# Side-chain swaps in a minibinder against a bacterial DUF86 domain-containing protein

The binder covered a mostly helical surface of a bacterial DUF86 domain-containing protein, where valine, leucine, isoleucine and phenylalanine side chains lay among charged and polar groups. The starting design, a 77-residue minibinder, met this surface mainly through helix 3, with a contribution from helix 1.

Target sequence: MRLESKKILEDIRSAAANILDFTKGKNFDDYVSDQMLRSAVERQFEIIGEALNRLAKFDAQTISKISYFERIISFRNILIHGYDVVDSAVVWDVIQKDLPELHNEIKAMIES

Starting binder sequence: MSYQEALKEAAPYLKEVLREEIRASGGRMTEEEVRAVAVRLARDYMRERGYEIDEEDLWAFVWIGRALLFLYRRRNQ

Here is the predicted structure of the unmutated complex.
Amino acid sequence: MRLESKKILEDIRSAAANILDFTKGKNFDDYVSDQMLRSAVERQFEIIGEALNRLAKFDAQTISKISYFERIISFRNILIHGYDVVDSAVVWDVIQKDLPELHNEIKAMIES
Amino acid sequence: MSYQEALKEAAPYLKEVLREEIRASGGRMTEEEVRAVAVRLARDYMRERGYEIDEEDLWAFVWIGRALLFLYRRRNQ
Repeated sequence: MRLESKKILEDIRSAAANILDFTKGKNFDDYVSDQMLRSAVERQFEIIGEALNRLAKFDAQTISKISYFERIISFRNILIHGYDVVDSAVVWDVIQKDLPELHNEIKAMIES
Repeated sequence: MSYQEALKEAAPYLKEVLREEIRASGGRMTEEEVRAVAVRLARDYMRERGYEIDEEDLWAFVWIGRALLFLYRRRNQ
């Protein structure tokens, strides 16, 4: 793996880790009621999406190994800046069900 | 209208239709049933505008369906 690609992957890993840390020990009600928390999470997903786009342009071979990248890009484009509780529930569900898999996948790619 | 603009318009439309279908079922729709409806609605919406929706973009609407079912059950449980 190219050094620049590894740096981009580390940005994704770090942003994913931040989201997991920010939401640790919190429930959905905490997330919905805390605008600062939502803004921080949304910013980290923007970082992830921008980094995935850069990786896709820079290293198509590496990006092809990330099973969730298109879903994250689509998620960001369609939903992440919505202001209704449905959008918050989607983000929360992605954090709970999908983000840990992305984080583990990225970690494995960096370590390989 | 562009593909991306149509996708963004589809989101509020699907939220309204899916919310009503879940409500009408009394929350008895399964996640698989809600997913099937979400996929169908998203495909139909985009086809009416001359587009075949990409498989990756369908996931946003699957996630909307899951969220709506979750919110309904939480409110009515």

All structures and effects on binding described here came from computational prediction, not from experiments. Each variant carried one swap and was compared with the baseline, the best design up to that point.

## Lysine in place of Trp63

Predicted binding was greatly improved by lysine in place of Trp63, in binder helix 3. The tryptophan had rested against target Arg71, Phe75, Val90 and Val94. Lysine kept the Val90 contact and formed salt bridges with target Asp93 and Asp98, suggesting that a positive charge suited this acidic patch. Binder Trp59 also reached target Asp98, and binder Phe61 met target Ile78. This variant became the baseline.

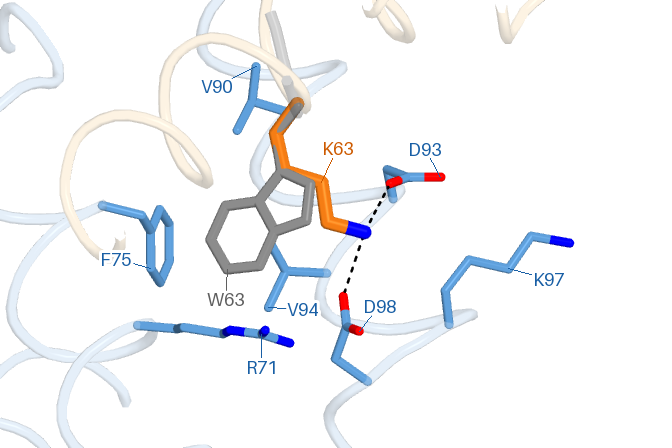
Lysine (orange) in place of binder Trp63 (gray), with target residues including Val90, Asp93 and Asp98 in blue. Throughout, dashed lines are the polar contacts of just the one model drawn; the text follows the consensus of the predictions, so the two can differ.

## Histidine in place of Arg74

Histidine in place of Arg74, late in binder helix 3, left predicted binding unchanged and was not kept. Arginine had touched target Phe28 and formed a salt bridge with target Asp29. Histidine offered only a hydrogen bond to Asp29, apparently an adequate substitute.

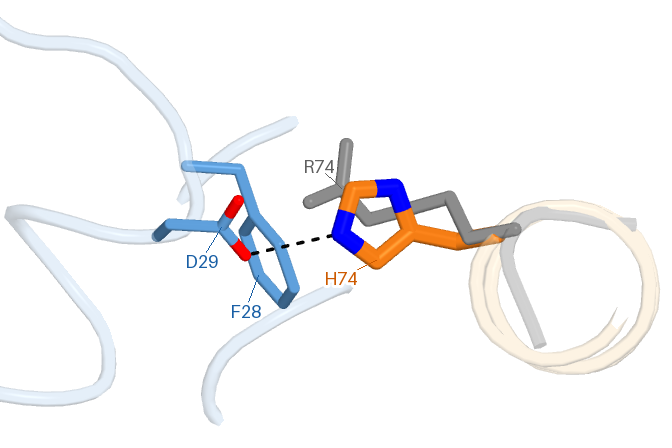
Histidine in place of binder Arg74, beside target Phe28 and Asp29.

## Glutamine in place of Lys63

With glutamine in place of binder Lys63, the modelled interface deteriorated. Glutamine still lay against target Val90, but its neutral amide could not form the salt bridges to target Asp93 and Asp98. Binder Trp59 and Ala67 also lost contacts. The result pointed to charge as the source of lysine's advantage, and lysine stayed.

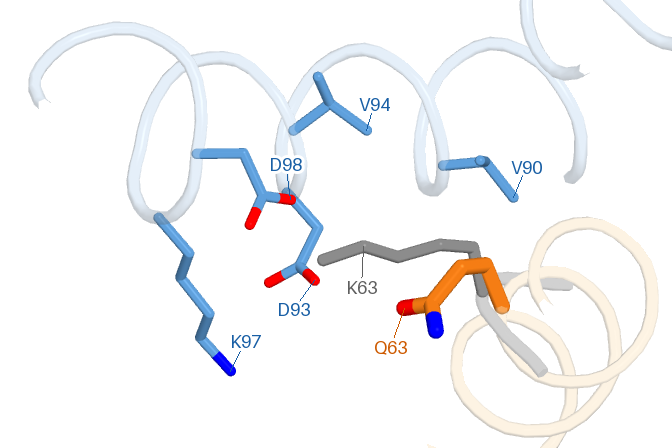
Glutamine in place of binder Lys63, near target Val90, Asp93 and Asp98.

## Serine in place of Leu71

Serine in place of Leu71, in binder helix 3, reduced predicted binding and was discarded. Leucine had covered target Phe28, Val85, Val86 and Ala89, whereas serine only grazed the last three. Binder Lys15 and Ala60 lost packing as well. Serine was possibly too small for this nonpolar patch.

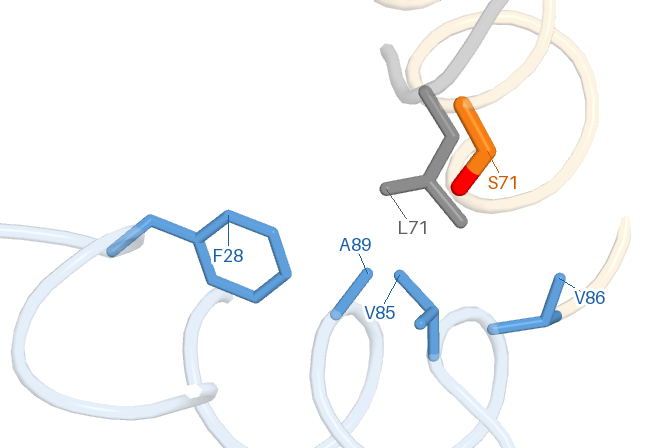
Serine in place of binder Leu71, with target Phe28, Val85, Val86 and Ala89.

## Phenylalanine in place of Leu68

Predicted binding was reduced with phenylalanine in place of Leu68, in binder helix 3, so leucine remained. Both side chains touched target Val86, and the contacts did not explain the loss. The larger, rigid ring may have fitted less comfortably.

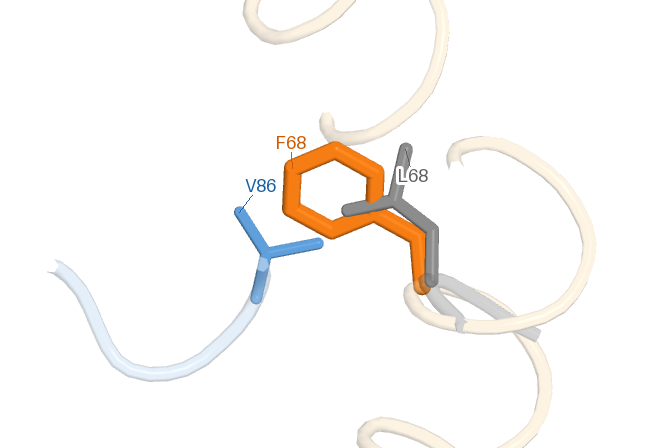
Phenylalanine in place of binder Leu68, next to target Val86.

## Methionine in place of Arg19

Methionine in place of Arg19, in binder helix 1, made no appreciable difference to predicted binding and was not adopted. Arginine had only brushed target Val86, and methionine made no consistent contact, so there was probably little to lose. Elsewhere, a backbone hydrogen bond between binder Glu56 and target Ser74 disappeared.

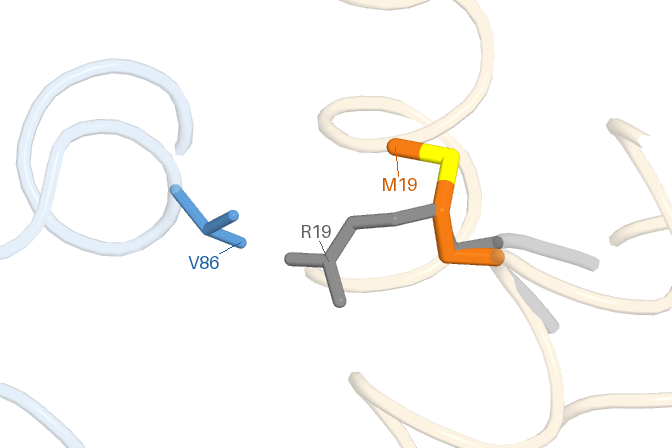
Methionine in place of binder Arg19, with target Val86.

## Proline in place of Glu56

The modelled interface improved with proline in place of Glu56, near the start of binder helix 3. Glutamate had sat close to the like charge of target Glu70. Proline lay against target Glu70 and Arg71 and preserved the backbone hydrogen bond to target Ser74, while binder Glu55 gained a salt bridge to Arg71. Relief of repulsion may have helped in this background, and proline is often tolerated in a helix's first turn. The swap was carried forward.

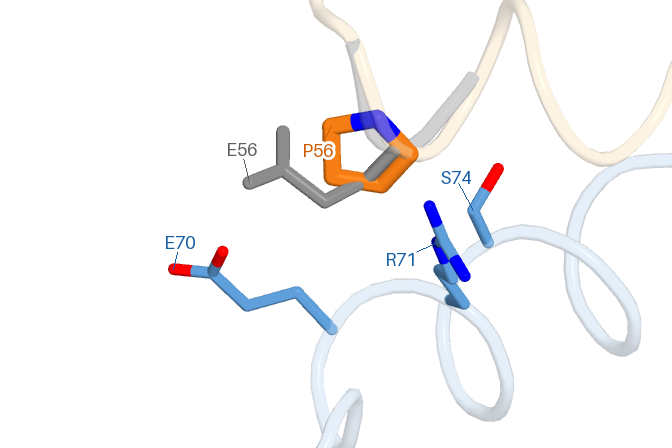
Proline in place of binder Glu56, near target Glu70, Arg71 and Ser74.

## Leucine in place of Phe70

Leucine in place of Phe70, in binder helix 3, reduced predicted binding and was dropped. The aromatic ring had leaned on target Phe28, whereas leucine found no stable partner. That loss accompanied the decline but did not establish its cause.

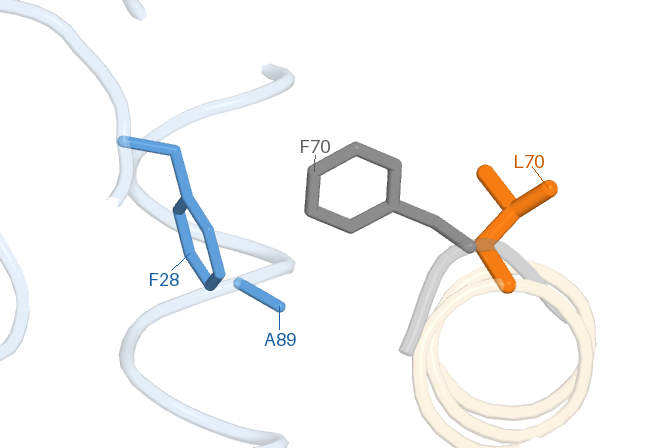
Leucine in place of binder Phe70, with target Phe28 and Ala89.

## Valine in place of Ala60

Valine in place of Ala60, in binder helix 3, improved predicted binding. Alanine had scarcely reached target Ser74, Phe75 and Ile78. Valine settled against all three and target Leu79, probably filling a largely hydrophobic space. In binder helix 1, Gln4 and Lys8 gained contacts with target Asn77, and Arg19 paired with target Asp84, although binder Pro56 lost its backbone hydrogen bond. This variant became the baseline.

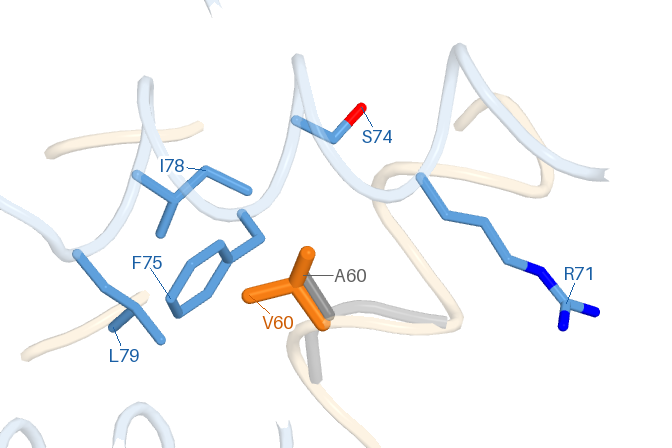
Valine in place of binder Ala60, among target Ser74, Phe75, Ile78 and Leu79.

## Lysine in place of Phe70

Predicted binding was unchanged with lysine in place of binder Phe70, and phenylalanine was retained. Like leucine, lysine gave up the contact with target Phe28 without finding another. Losing that contact therefore did not always carry a cost, though the two swaps were made on different baselines.

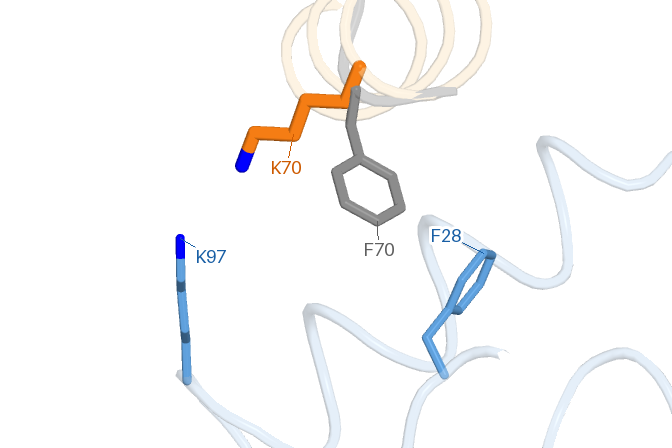
Lysine in place of binder Phe70, with target Phe28 and Lys97.

## Isoleucine in place of Leu68

With isoleucine in place of binder Leu68, the modelled interface held steady, and the baseline stood. Isoleucine touched target Val86 as leucine had. Together with the phenylalanine variant, this suggested a preference for a medium-sized aliphatic side chain.

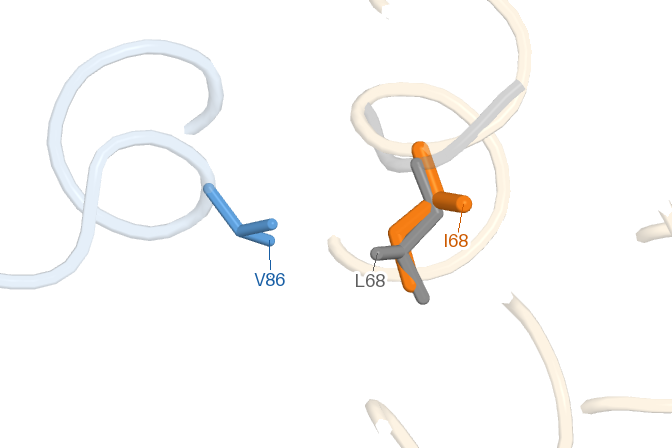
Isoleucine in place of binder Leu68, next to target Val86.

## Asparagine in place of Leu71

Asparagine in place of binder Leu71 left predicted binding essentially unchanged and was not kept. Leucine's broad packing dwindled to faint contact with target Val85 and Val86. The contacts did not explain why this was tolerated when serine, on an earlier baseline, was not.

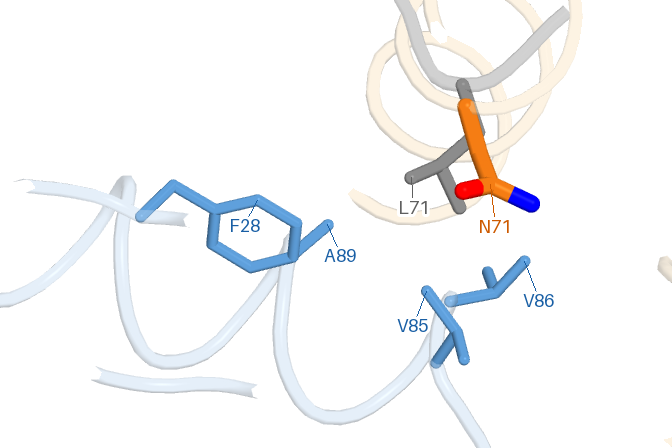
Asparagine in place of binder Leu71, with target Phe28, Val85, Val86 and Ala89.

## Glutamine in place of Arg74

Glutamine in place of binder Arg74 had no clear effect on predicted binding, so arginine stayed. Glutamine maintained contact with target Phe28 and replaced the salt bridge to target Asp29 with a hydrogen bond. As with histidine, a full positive charge appeared unnecessary.

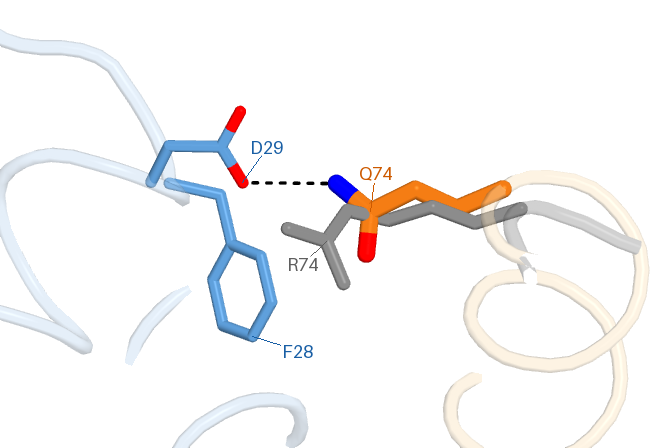
Glutamine in place of binder Arg74, beside target Phe28 and Asp29.

## Glutamine in place of Trp59

The modelled interface deteriorated with glutamine in place of Trp59, in binder helix 3, and the swap was rejected. Tryptophan had spanned target Arg71 and Asp98, but glutamine reached only Arg71. Binder Gln4 and Lys8 also lost their hold on target Asn77. The broad indole ring probably supplied packing that a slimmer side chain could not.

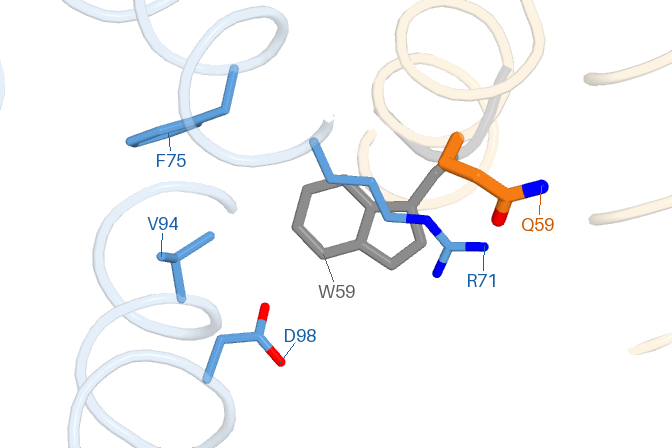
Glutamine in place of binder Trp59, with target Arg71, Phe75, Val94 and Asp98.

## Glutamate in place of Pro56

Glutamate in place of binder Pro56, a return to the starting residue, left predicted binding unchanged, and proline remained. Both residues touched target Glu70 and Arg71, though binder Glu55 lost its salt bridge. The earlier close approach of like charges did not recur, so proline's benefit may have depended on the background, which now included binder Val60.

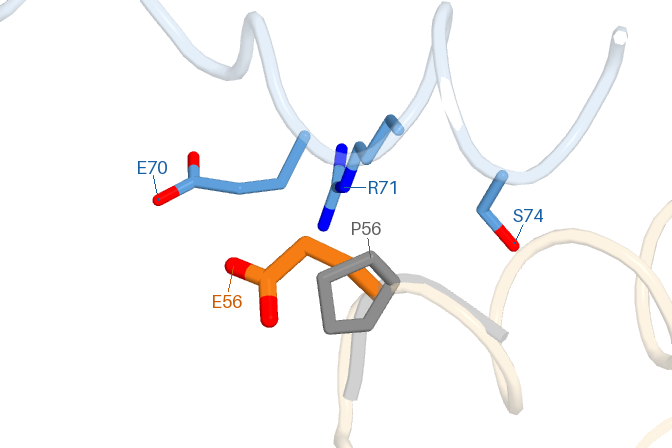
Glutamate in place of binder Pro56, near target Glu70, Arg71 and Ser74.

## Glutamine in place of Leu71

Predicted binding stayed about level with glutamine in place of binder Leu71, and the swap was not adopted. Glutamine rested on target Val85 and Val86 but no longer on target Phe28 or Ala89. On this baseline, full coverage of the patch again seemed dispensable.

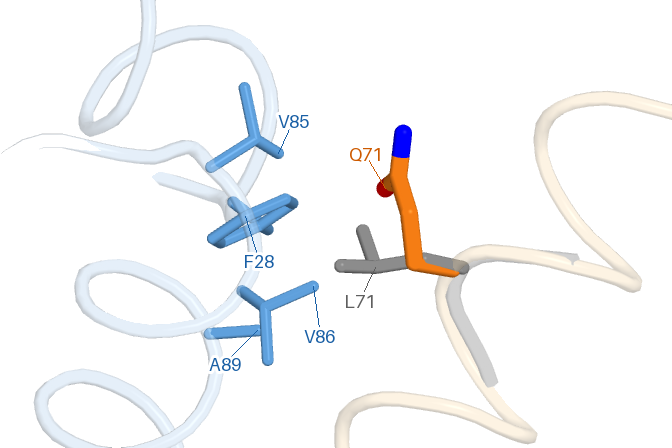
Glutamine in place of binder Leu71, with target Phe28, Val85, Val86 and Ala89.

## The final design and what the predictions favored

The best design combined lysine in place of Trp63, proline in place of Glu56 and valine in place of Ala60. Its predicted binding was greatly improved over the start, and its interface was modelled with confidence.

Final binder sequence: MSYQEALKEAAPYLKEVLREEIRASGGRMTEEEVRAVAVRLARDYMRERGYEIDEPDLWVFVKIGRALLFLYRRRNQ

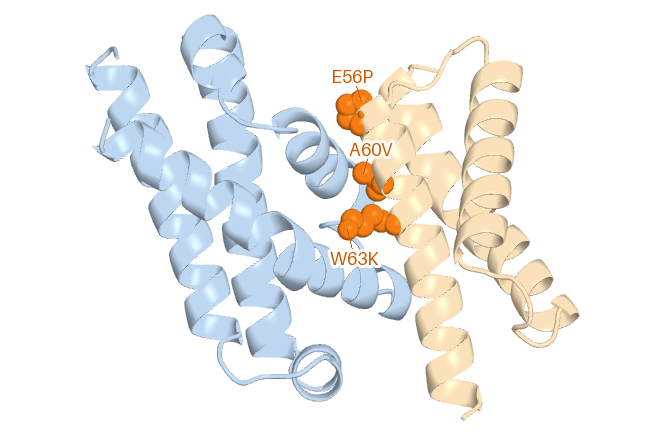
The final complex, with the target in pale blue, the binder in pale orange and binder Pro56, Val60 and Lys63 as orange spheres.

The predictions favored a binder anchored by helix 3. Foremost was a positive side chain at position 63, facing target Asp93 and Asp98. They also favored valine at 60 against target Phe75, Ile78 and Leu79, a broad aromatic ring at 59, and leucine or isoleucine at 68 beside target Val86. Proline at 56 helped where it removed a close negative charge from target Glu70. Binder positions 19 and 74 tolerated the swaps tried.

In these models, the binder residues to avoid were tryptophan or glutamine at 63, glutamine at 59, phenylalanine at 68, leucine at 70 and serine at 71. The last two implied no general rule, since the final baseline accepted lysine at 70 and asparagine or glutamine at 71.